How do you get a grip on a protein surface where charged and greasy side chains sit side by side? Our site mixes glutamate, arginine and lysine with valines, a leucine and exposed backbone. A binder that covers the polar groups must make up for the water they lose, while also fitting the hydrocarbon between them.

The target is a DUF5615 family PIN-like protein from the Terrabacteria group: MRFLVDEHIPLAVTRQLQRRYPQQVDVVRVVEVGLKGAADPAVLAWAAEQNRILITRDKATITRFAYERVAQGLAMPGVITLTRQLAILQELALIVECGVPEDLRGAVYFIP

We start from this nanobody, numbered sequentially along its chain: EVQLVESGGGLVQAGGSLRLSCVASGIDISDASMAWYRQPPGNERDWVATILINGTAYADSVKGRFTVSRDNAKNTLYLQMNSLEPEDTATYYCWDIDNEIWGQGTLVTVSS

Computed backbone of the complex, before any changes:
């Protein structure tokens, strides 16, 4: 699974996910690709171009823009939104171990 | 303690080439995410390129013309700039993403 990670996600979570699944996970952070502080539509467009699933904090506007892309027939590889800091790695690990990229295509998944 | 020093800027004619260097101290660049940014006269800093542990990323405006690389023995980040255009005129900065440290910049002027 290829991910794009929002700057509000702890670096330690990103590093632990890559370390745990080095053959299955490819993670890039928004700060690493010139998207620090970029608007949600720009982040989603870049993620779609790169075929990356966006991992971000729970933001109502990201959900709206994600589904607007789907409604317009634009690529949307998937969005995972996080509302709690606890168990973030455990929940992402389940998605990596049990899911495939097609399960997330065009969807916004909320991790409470 | 982390310091980044850019060099290699100068005046070059359109179509020419330059190689910029960024010498790092206080970090080991072999396992760091490092980037190049540029600030055109009168404008904000724009992302140019990033070197990751296992890959590279480029802004669309420089793809195919610029190459980022590192020499771990010299603890030095490079930006090879080919087919330079007047719009590439800018001060170029080295950026340590995780420590949030900027170098002081090196000026590149591309004349037509």
């Amino acid at each position: 699974m290829r991910f794009l990670v929002d700057e509000h996600i702890p670096l330690a979570v990103t590093r632990q996910l890559q370390r745990r699944y080095p053959q299955q996970v490819d993670v890039v952070r928004v700060v690493e690709v010139g998207l620090k502080g970029a608007a949600d539509p720009a982040v989603l467009a870049w993620a779609a171009e790169q075929n990356r699933i966006l991992i971000t904090r729970d933001k109502a506007t990201i959900t709206r823009f994600a589904y607007e892309r789907v409604a317009q027939g634009l690529a949307m590889p998937g969005v995972i939104t996080l509302t709690r800091q606890l168990a973030i790695l455990q929940e992402l690990a389940l998605i990596v171990e049990c899911g495939v990229p097609e399960d997330l295509r065009g969807a916004v998944y909320f991790i409470p | 303690e982390v310091q980044l020093v850019e060099s290699g800027g100068g005046l070059v004619q359109a179509g020419g080439s330059l190689r910029l260097s960024c010498v790092a101290s206080g970090i080991d660049i072999s396992d760091a995410s490092m980037a190049w940014y540029r600030q055109p006269p009168g404008n904000e800093r724009d992302w140019v390129a990033t070197i990751l542990i296992n890959g590279t990323a480029y802004a669309d405006s420089v793809k195919g013309r610029f190459t980022v690389s590192r020499d771990n023995a010299k603890n030095t980040l490079y930006l090879q700039m080919n087919s330079l255009e007047p719009e590439d005129t800018a001060t170029y900065y080295c950026w340590d993403i995780d420590n949030e440290i900027w170098g002081q910049g090196t000026l590149v002027t591309v004349s037509s």

Every structure here is computed, and every effect on binding is a prediction, with no measurement behind it.

At the start, the binder's S33 and T50 hydrogen-bond to the target's E32, at its side chain and backbone respectively, while L52 and I97 lean against it. The binder's W47 covers target V33 and G34, and its D98 pairs with target R15 and R29. Mutations are always in the binder, and each mutant is compared with the best design so far, the parent.

We begin in CDR3 with I97→Y and E100→W. The isoleucine rests on the target's V31 and E32, and the glutamate only grazes its K36. This mutant ranks worse. The model cannot place it reliably, so we have no new contacts to read. Two large rings may be more than this loop can fit against the surface.

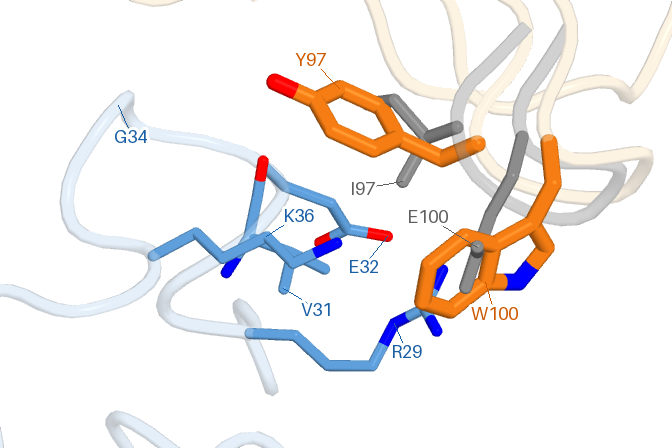
I97→Y and E100→W laid onto the parent's pose near target V31, E32 and K36, with old side chains gray, new ones orange and target residues blue. Throughout, dashed lines are the polar contacts of just the one model drawn; the text goes by what most predictions agree on, which may be fewer bonds.

Now take A57→Q with I97→V. The alanine, in CDR2, hardly reaches the target's V33, and the isoleucine lies on V31 and E32. The pair is predicted to stabilize the complex, and this becomes the parent. Q57 stretches across target V28 and V33, the smaller V97 keeps the isoleucine's partners, and the binder's N54 gains a hydrogen bond to target Q18. Filling a gap and trimming a bulge may let the binder settle closer, though we cannot divide the credit.

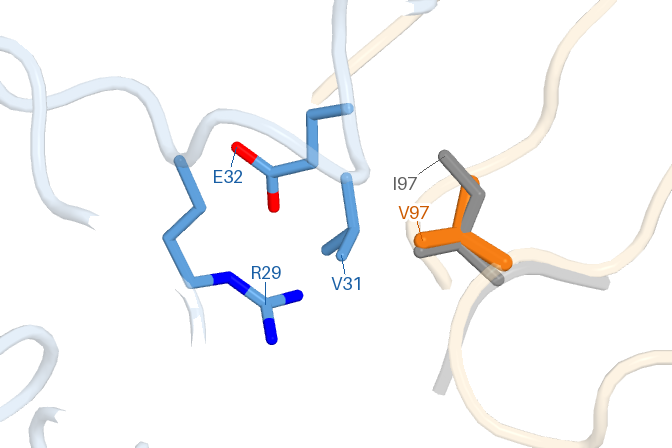
I97→V beside the target's R29, V31 and E32.

Next, S33→A and N54→Q alter two polar contacts, the serine's hydrogen bond to target E32 and the asparagine's to Q18. By the model, this mutant is less likely to bind. The alanine only brushes target R29 and E32, and the glutamine trades Q18 for the backbone of V27. Taking a hydroxyl away from a covered carboxylate is a plausible cost.

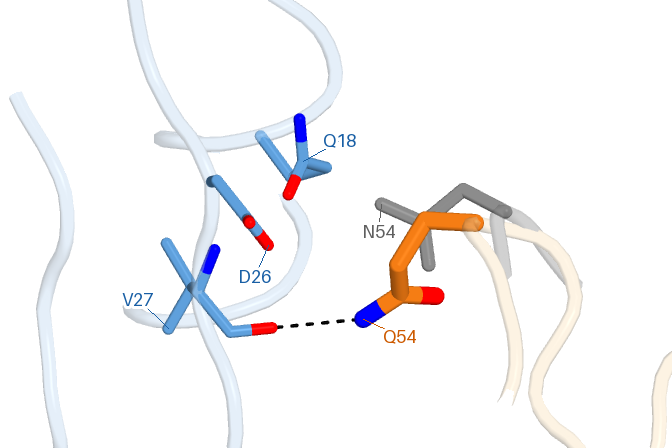
N54→Q near the target's Q18, D26 and V27.

What about L52→F, V97→I and D98→E? The leucine touches target E32, the valine V31 and E32, and the aspartate forms a salt bridge with R29. The mutant ranks far worse, and no dependable binding geometry emerges. Every side chain here grows, so crowding is one possibility. Keeping the negative charge at 98 is not enough to save this combination.

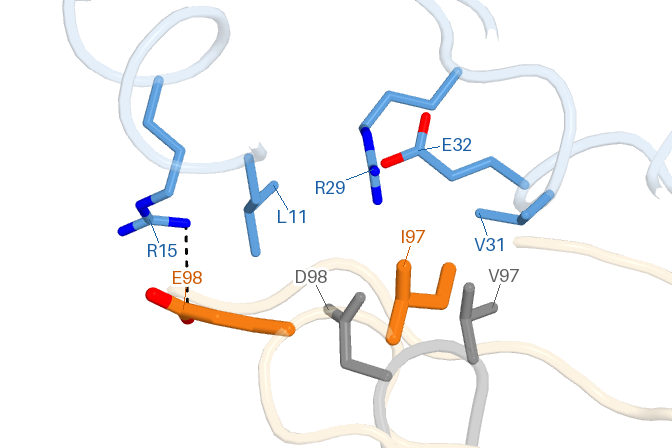
V97→I and D98→E among the target's R29, V31 and E32.

T50→P and D98→L replace the threonine that bonds to the target's E32 backbone and the aspartate paired with R29. Together they are predicted to be very harmful, and the model finds no convincing arrangement. Proline cannot donate a hydrogen bond and may distort its strand, while leucine offers the arginine no polar partner.

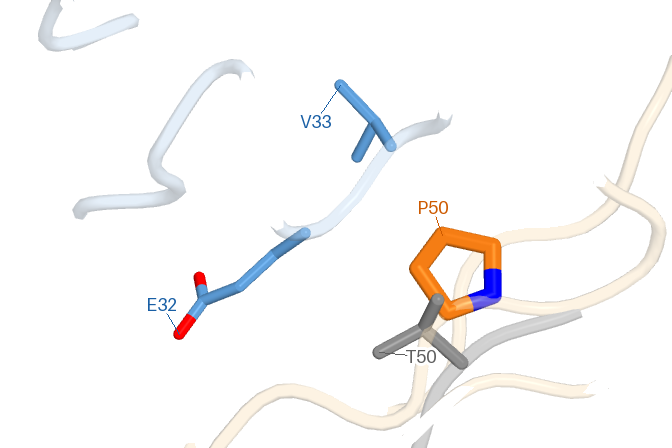
T50→P laid onto the parent's pose beside target E32 and V33.

Then come L52→I, D98→N and E100→Q. In the parent, the leucine sits against target E32, and the two acids form salt bridges with R29 and K36 respectively. The complex is predicted to be strongly destabilized, with its geometry uncertain. Amides keep the shape of the acids without their charge, so we may be giving up both ion pairs for nothing in return.

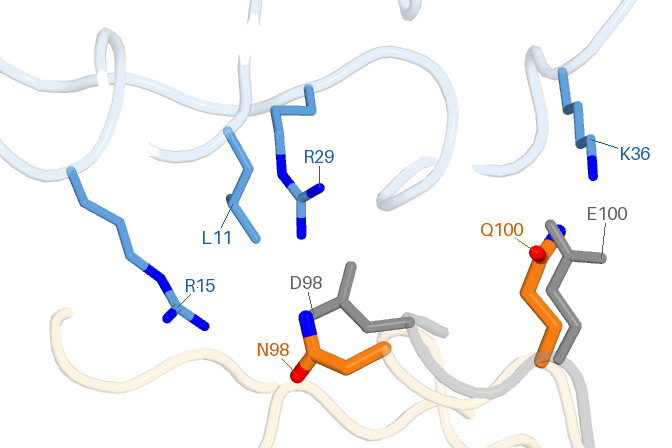
D98→N and E100→Q laid onto the parent's pose near target R29 and K36.

Consider A32→D, I53→L and Q57→L. The binder's A32 and I53 have no steady contact with the target, while Q57 lies over V28 and V33. This set is predicted to be harmless but no help, so we keep the parent. The new aspartate skims target R15, L53 stays clear, and L57 retains only V28. The binder's D98 picks up L11 and a salt bridge to R15 but nears the like-charged E32, and E100 loses its bridge to K36. The gains and losses seem to cancel.

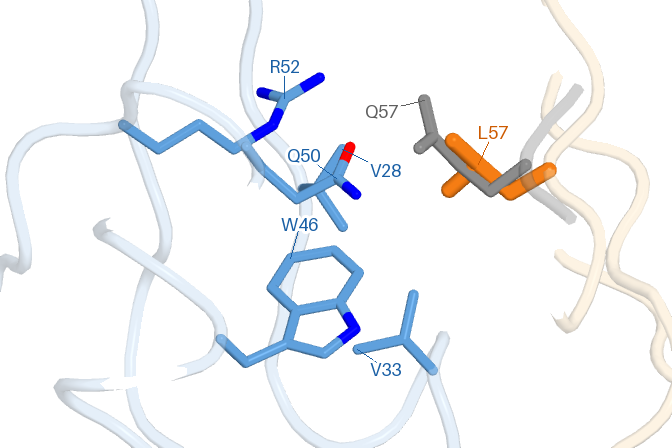
Q57→L near the target's V28, V33 and R52.

With V97→E and D98→V, we swap the order of a hydrophobe and an acid. The valine was against target V31 and E32, and the aspartate with R29. The ranking is much worse, and the model cannot settle on a complex. Presumably an acid at 97 would face the target's own E32, while R29 would be left without its partner.

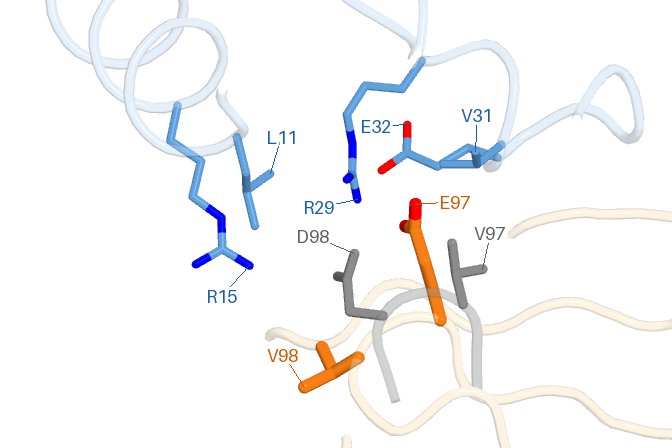
V97→E and D98→V laid onto the parent's pose by target R29, V31 and E32.

Now L52→Q, N54→H and D98→Y. The leucine has only nonpolar contact with target E32, the asparagine bonds to Q18, and the aspartate pairs with R29. This mutant is more likely to bind, by the model, and takes over as parent.

Q52 hydrogen-bonds to target E32 and the V27 backbone. H54 keeps Q18 and also reaches that backbone. Y98 lies against L11, V31 and E32 and hydrogen-bonds to R29 and E32, and the binder's W47 gains a bond to the E32 backbone. So the salt bridge at 98 can be replaced. Tyrosine's ring and hydroxyl seem to suit this mixed patch, although the gain belongs to the three mutations together.

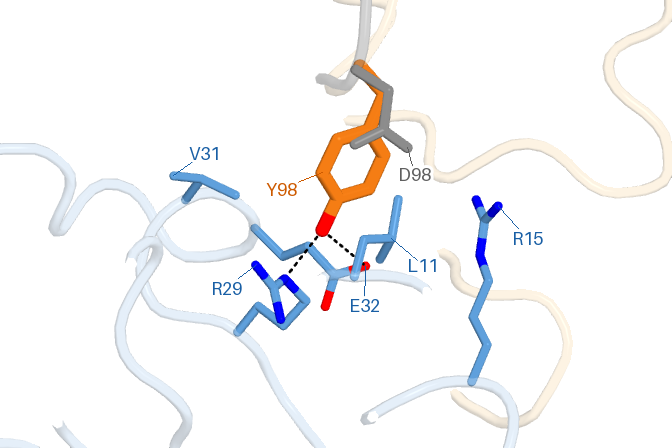
D98→Y among the target's L11, R29, V31 and E32.

From this parent we try H54→F and V97→I. The histidine bonds to target Q18 and the V27 backbone, and the valine touches V31 and E32. The predicted harm is large. Phenylalanine still meets Q18 but has no ring nitrogens for hydrogen bonding, and isoleucine keeps the valine's partners. Farther off, the binder's S33 loses target E32 and W47 loses its backbone bond, which suggests that the whole binder shifts.

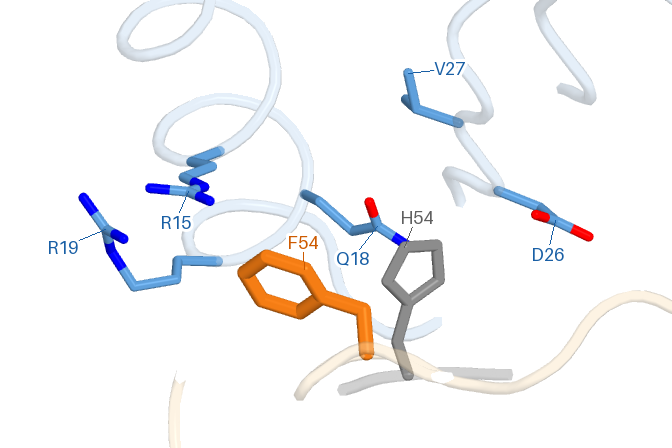
H54→F near the target's Q18, D26 and V27.

Q52→L and Q57→L replace the glutamine bonded to target V27 and E32 and the one lying over V28 and V33. This mutant ranks far below the parent. L52 touches E32 without hydrogen bonds, L57 keeps only V28, and the binder's S33 and W47 again lose their bonds to E32. Since Q57→L was tolerated earlier, in different company, I suspect the amide missing from 52.

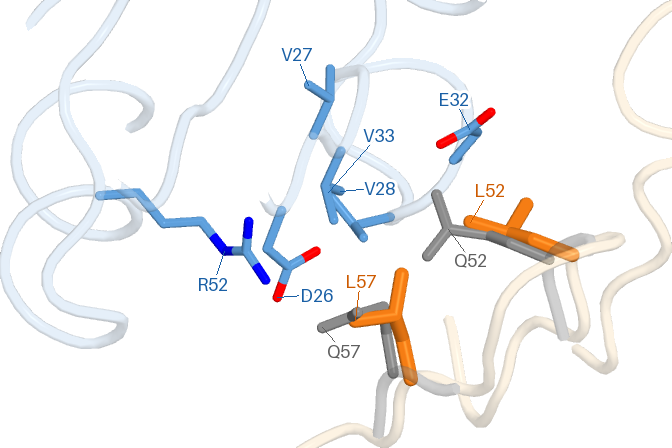
Q52→L and Q57→L near the target's V27, V28, E32 and V33.

H54→N and Y98→W change the histidine at target Q18 and V27 and the tyrosine spanning L11, V31, E32 and R29. They are predicted to destabilize the complex greatly, and the model offers no trustworthy placement. Asparagine served at 54 in earlier parents, so tryptophan is a suspect, being bulkier and lacking the hydroxyl. We cannot separate the two, however.

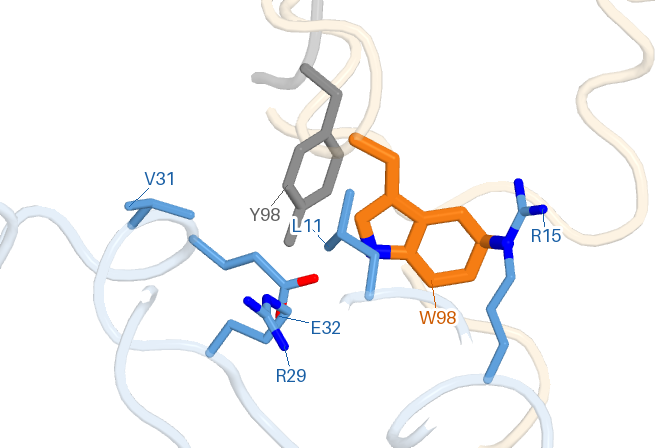
Y98→W beside the target's L11, R29, V31 and E32.

We can also pair H54→N with Q57→R, changing the contacts with target Q18 and V27 and with V28 and V33. By the model, binding becomes much less likely. N54 makes only glancing contact with Q18, D26 and V27. R57 keeps V28 and gains a salt bridge to D26, but comes close to the target's positive R52. Once more, the binder's S33 and W47 lose their bonds to E32. The new ion pair apparently cannot pay for the repulsion and the lost hydrogen bonds.

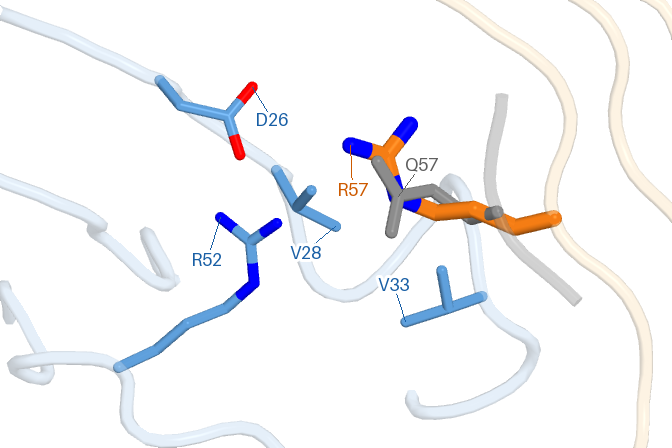
Q57→R near the target's D26, V28 and R52.

I53→S and W95→N change two residues that have no steady contact with the target. The mutant ranks better and is our new parent. Neither new side chain makes steady contact either, so the contacts do not explain the gain. An effect on the shape of the loops is conceivable.

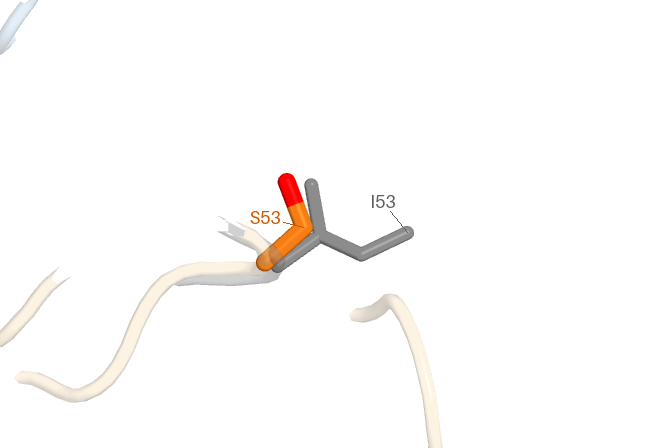
I53→S, with no target residue close enough to be drawn.

S33→K and Y98→Q replace the serine bonded to target E32 and the tyrosine that covers L11, V31 and E32 and bonds to R29. The pair is predicted to be severely harmful, and the model cannot position the binder with confidence. Lysine facing glutamate sounds attractive, but it may not fit where a serine sat, and glutamine lacks the ring's broad face.

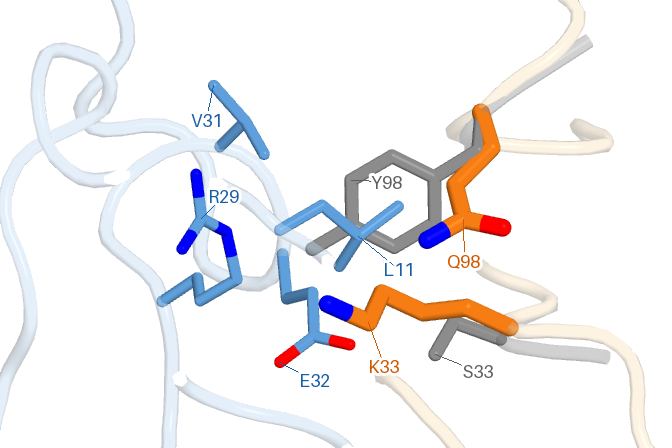
S33→K and Y98→Q laid onto the parent's pose near target L11, R29, V31 and E32.

Take V97→A with Y98→I. Both original residues touch target V31 and E32, and the tyrosine also reaches L11 and R29. This mutant ranks worse. A97 retains only E32, and I98 keeps L11 and E32. Neither now covers V31, and the hydrogen bond to R29 is gone, which probably accounts for the drop.

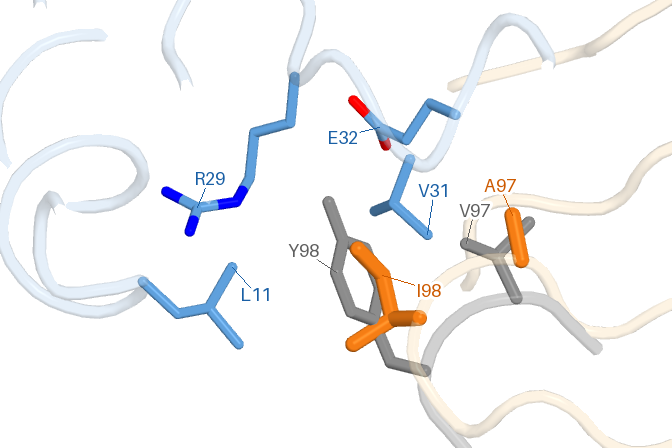
V97→A and Y98→I beside the target's L11, R29, V31 and E32.

The best design therefore carries L52→Q, I53→S, N54→H, A57→Q, W95→N, I97→V and D98→Y. It ranks far better than the start, and its predicted interface is confident.

Here is its sequence: EVQLVESGGGLVQAGGSLRLSCVASGIDISDASMAWYRQPPGNERDWVATIQSHGTQYADSVKGRFTVSRDNAKNTLYLQMNSLEPEDTATYYCNDVYNEIWGQGTLVTVSS

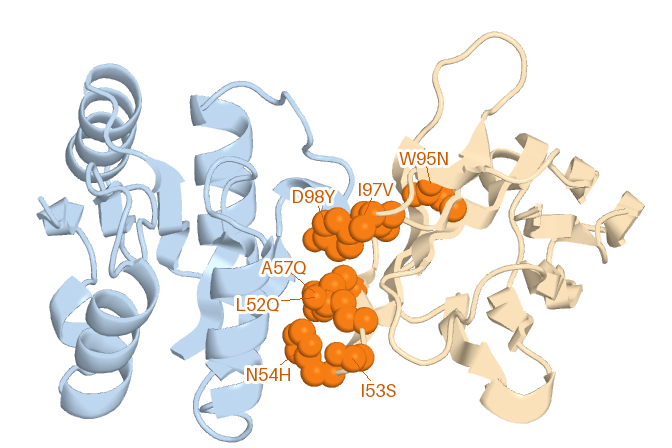
The whole final complex, with the target pale blue, the binder pale orange and side chains that differ from the start as orange spheres.

So what does this target want? The predictions favor surrounding its E32 with neutral hydrogen-bonding groups: small hydroxyls at binder positions 33 and 50, glutamine at 52, and W47 at the backbone. They favor histidine at 54 for target Q18 and the V27 backbone, and an uncharged chain at 57 long enough to reach V28 and V33. In CDR3, they favor a compact valine at 97, a tyrosine at 98 that covers L11 and V31 while bonding to R29, and an acid at 100 facing K36.

The predictions argue against extra bulk or an acid at 97, proline at 50, long positive chains at 33 or 57, and purely hydrophobic replacements for Q52 or H54. Because the mutations always came in groups, each of these preferences is an inference. The common thread is that the model favors side chains that cover this surface while still giving its polar atoms a partner.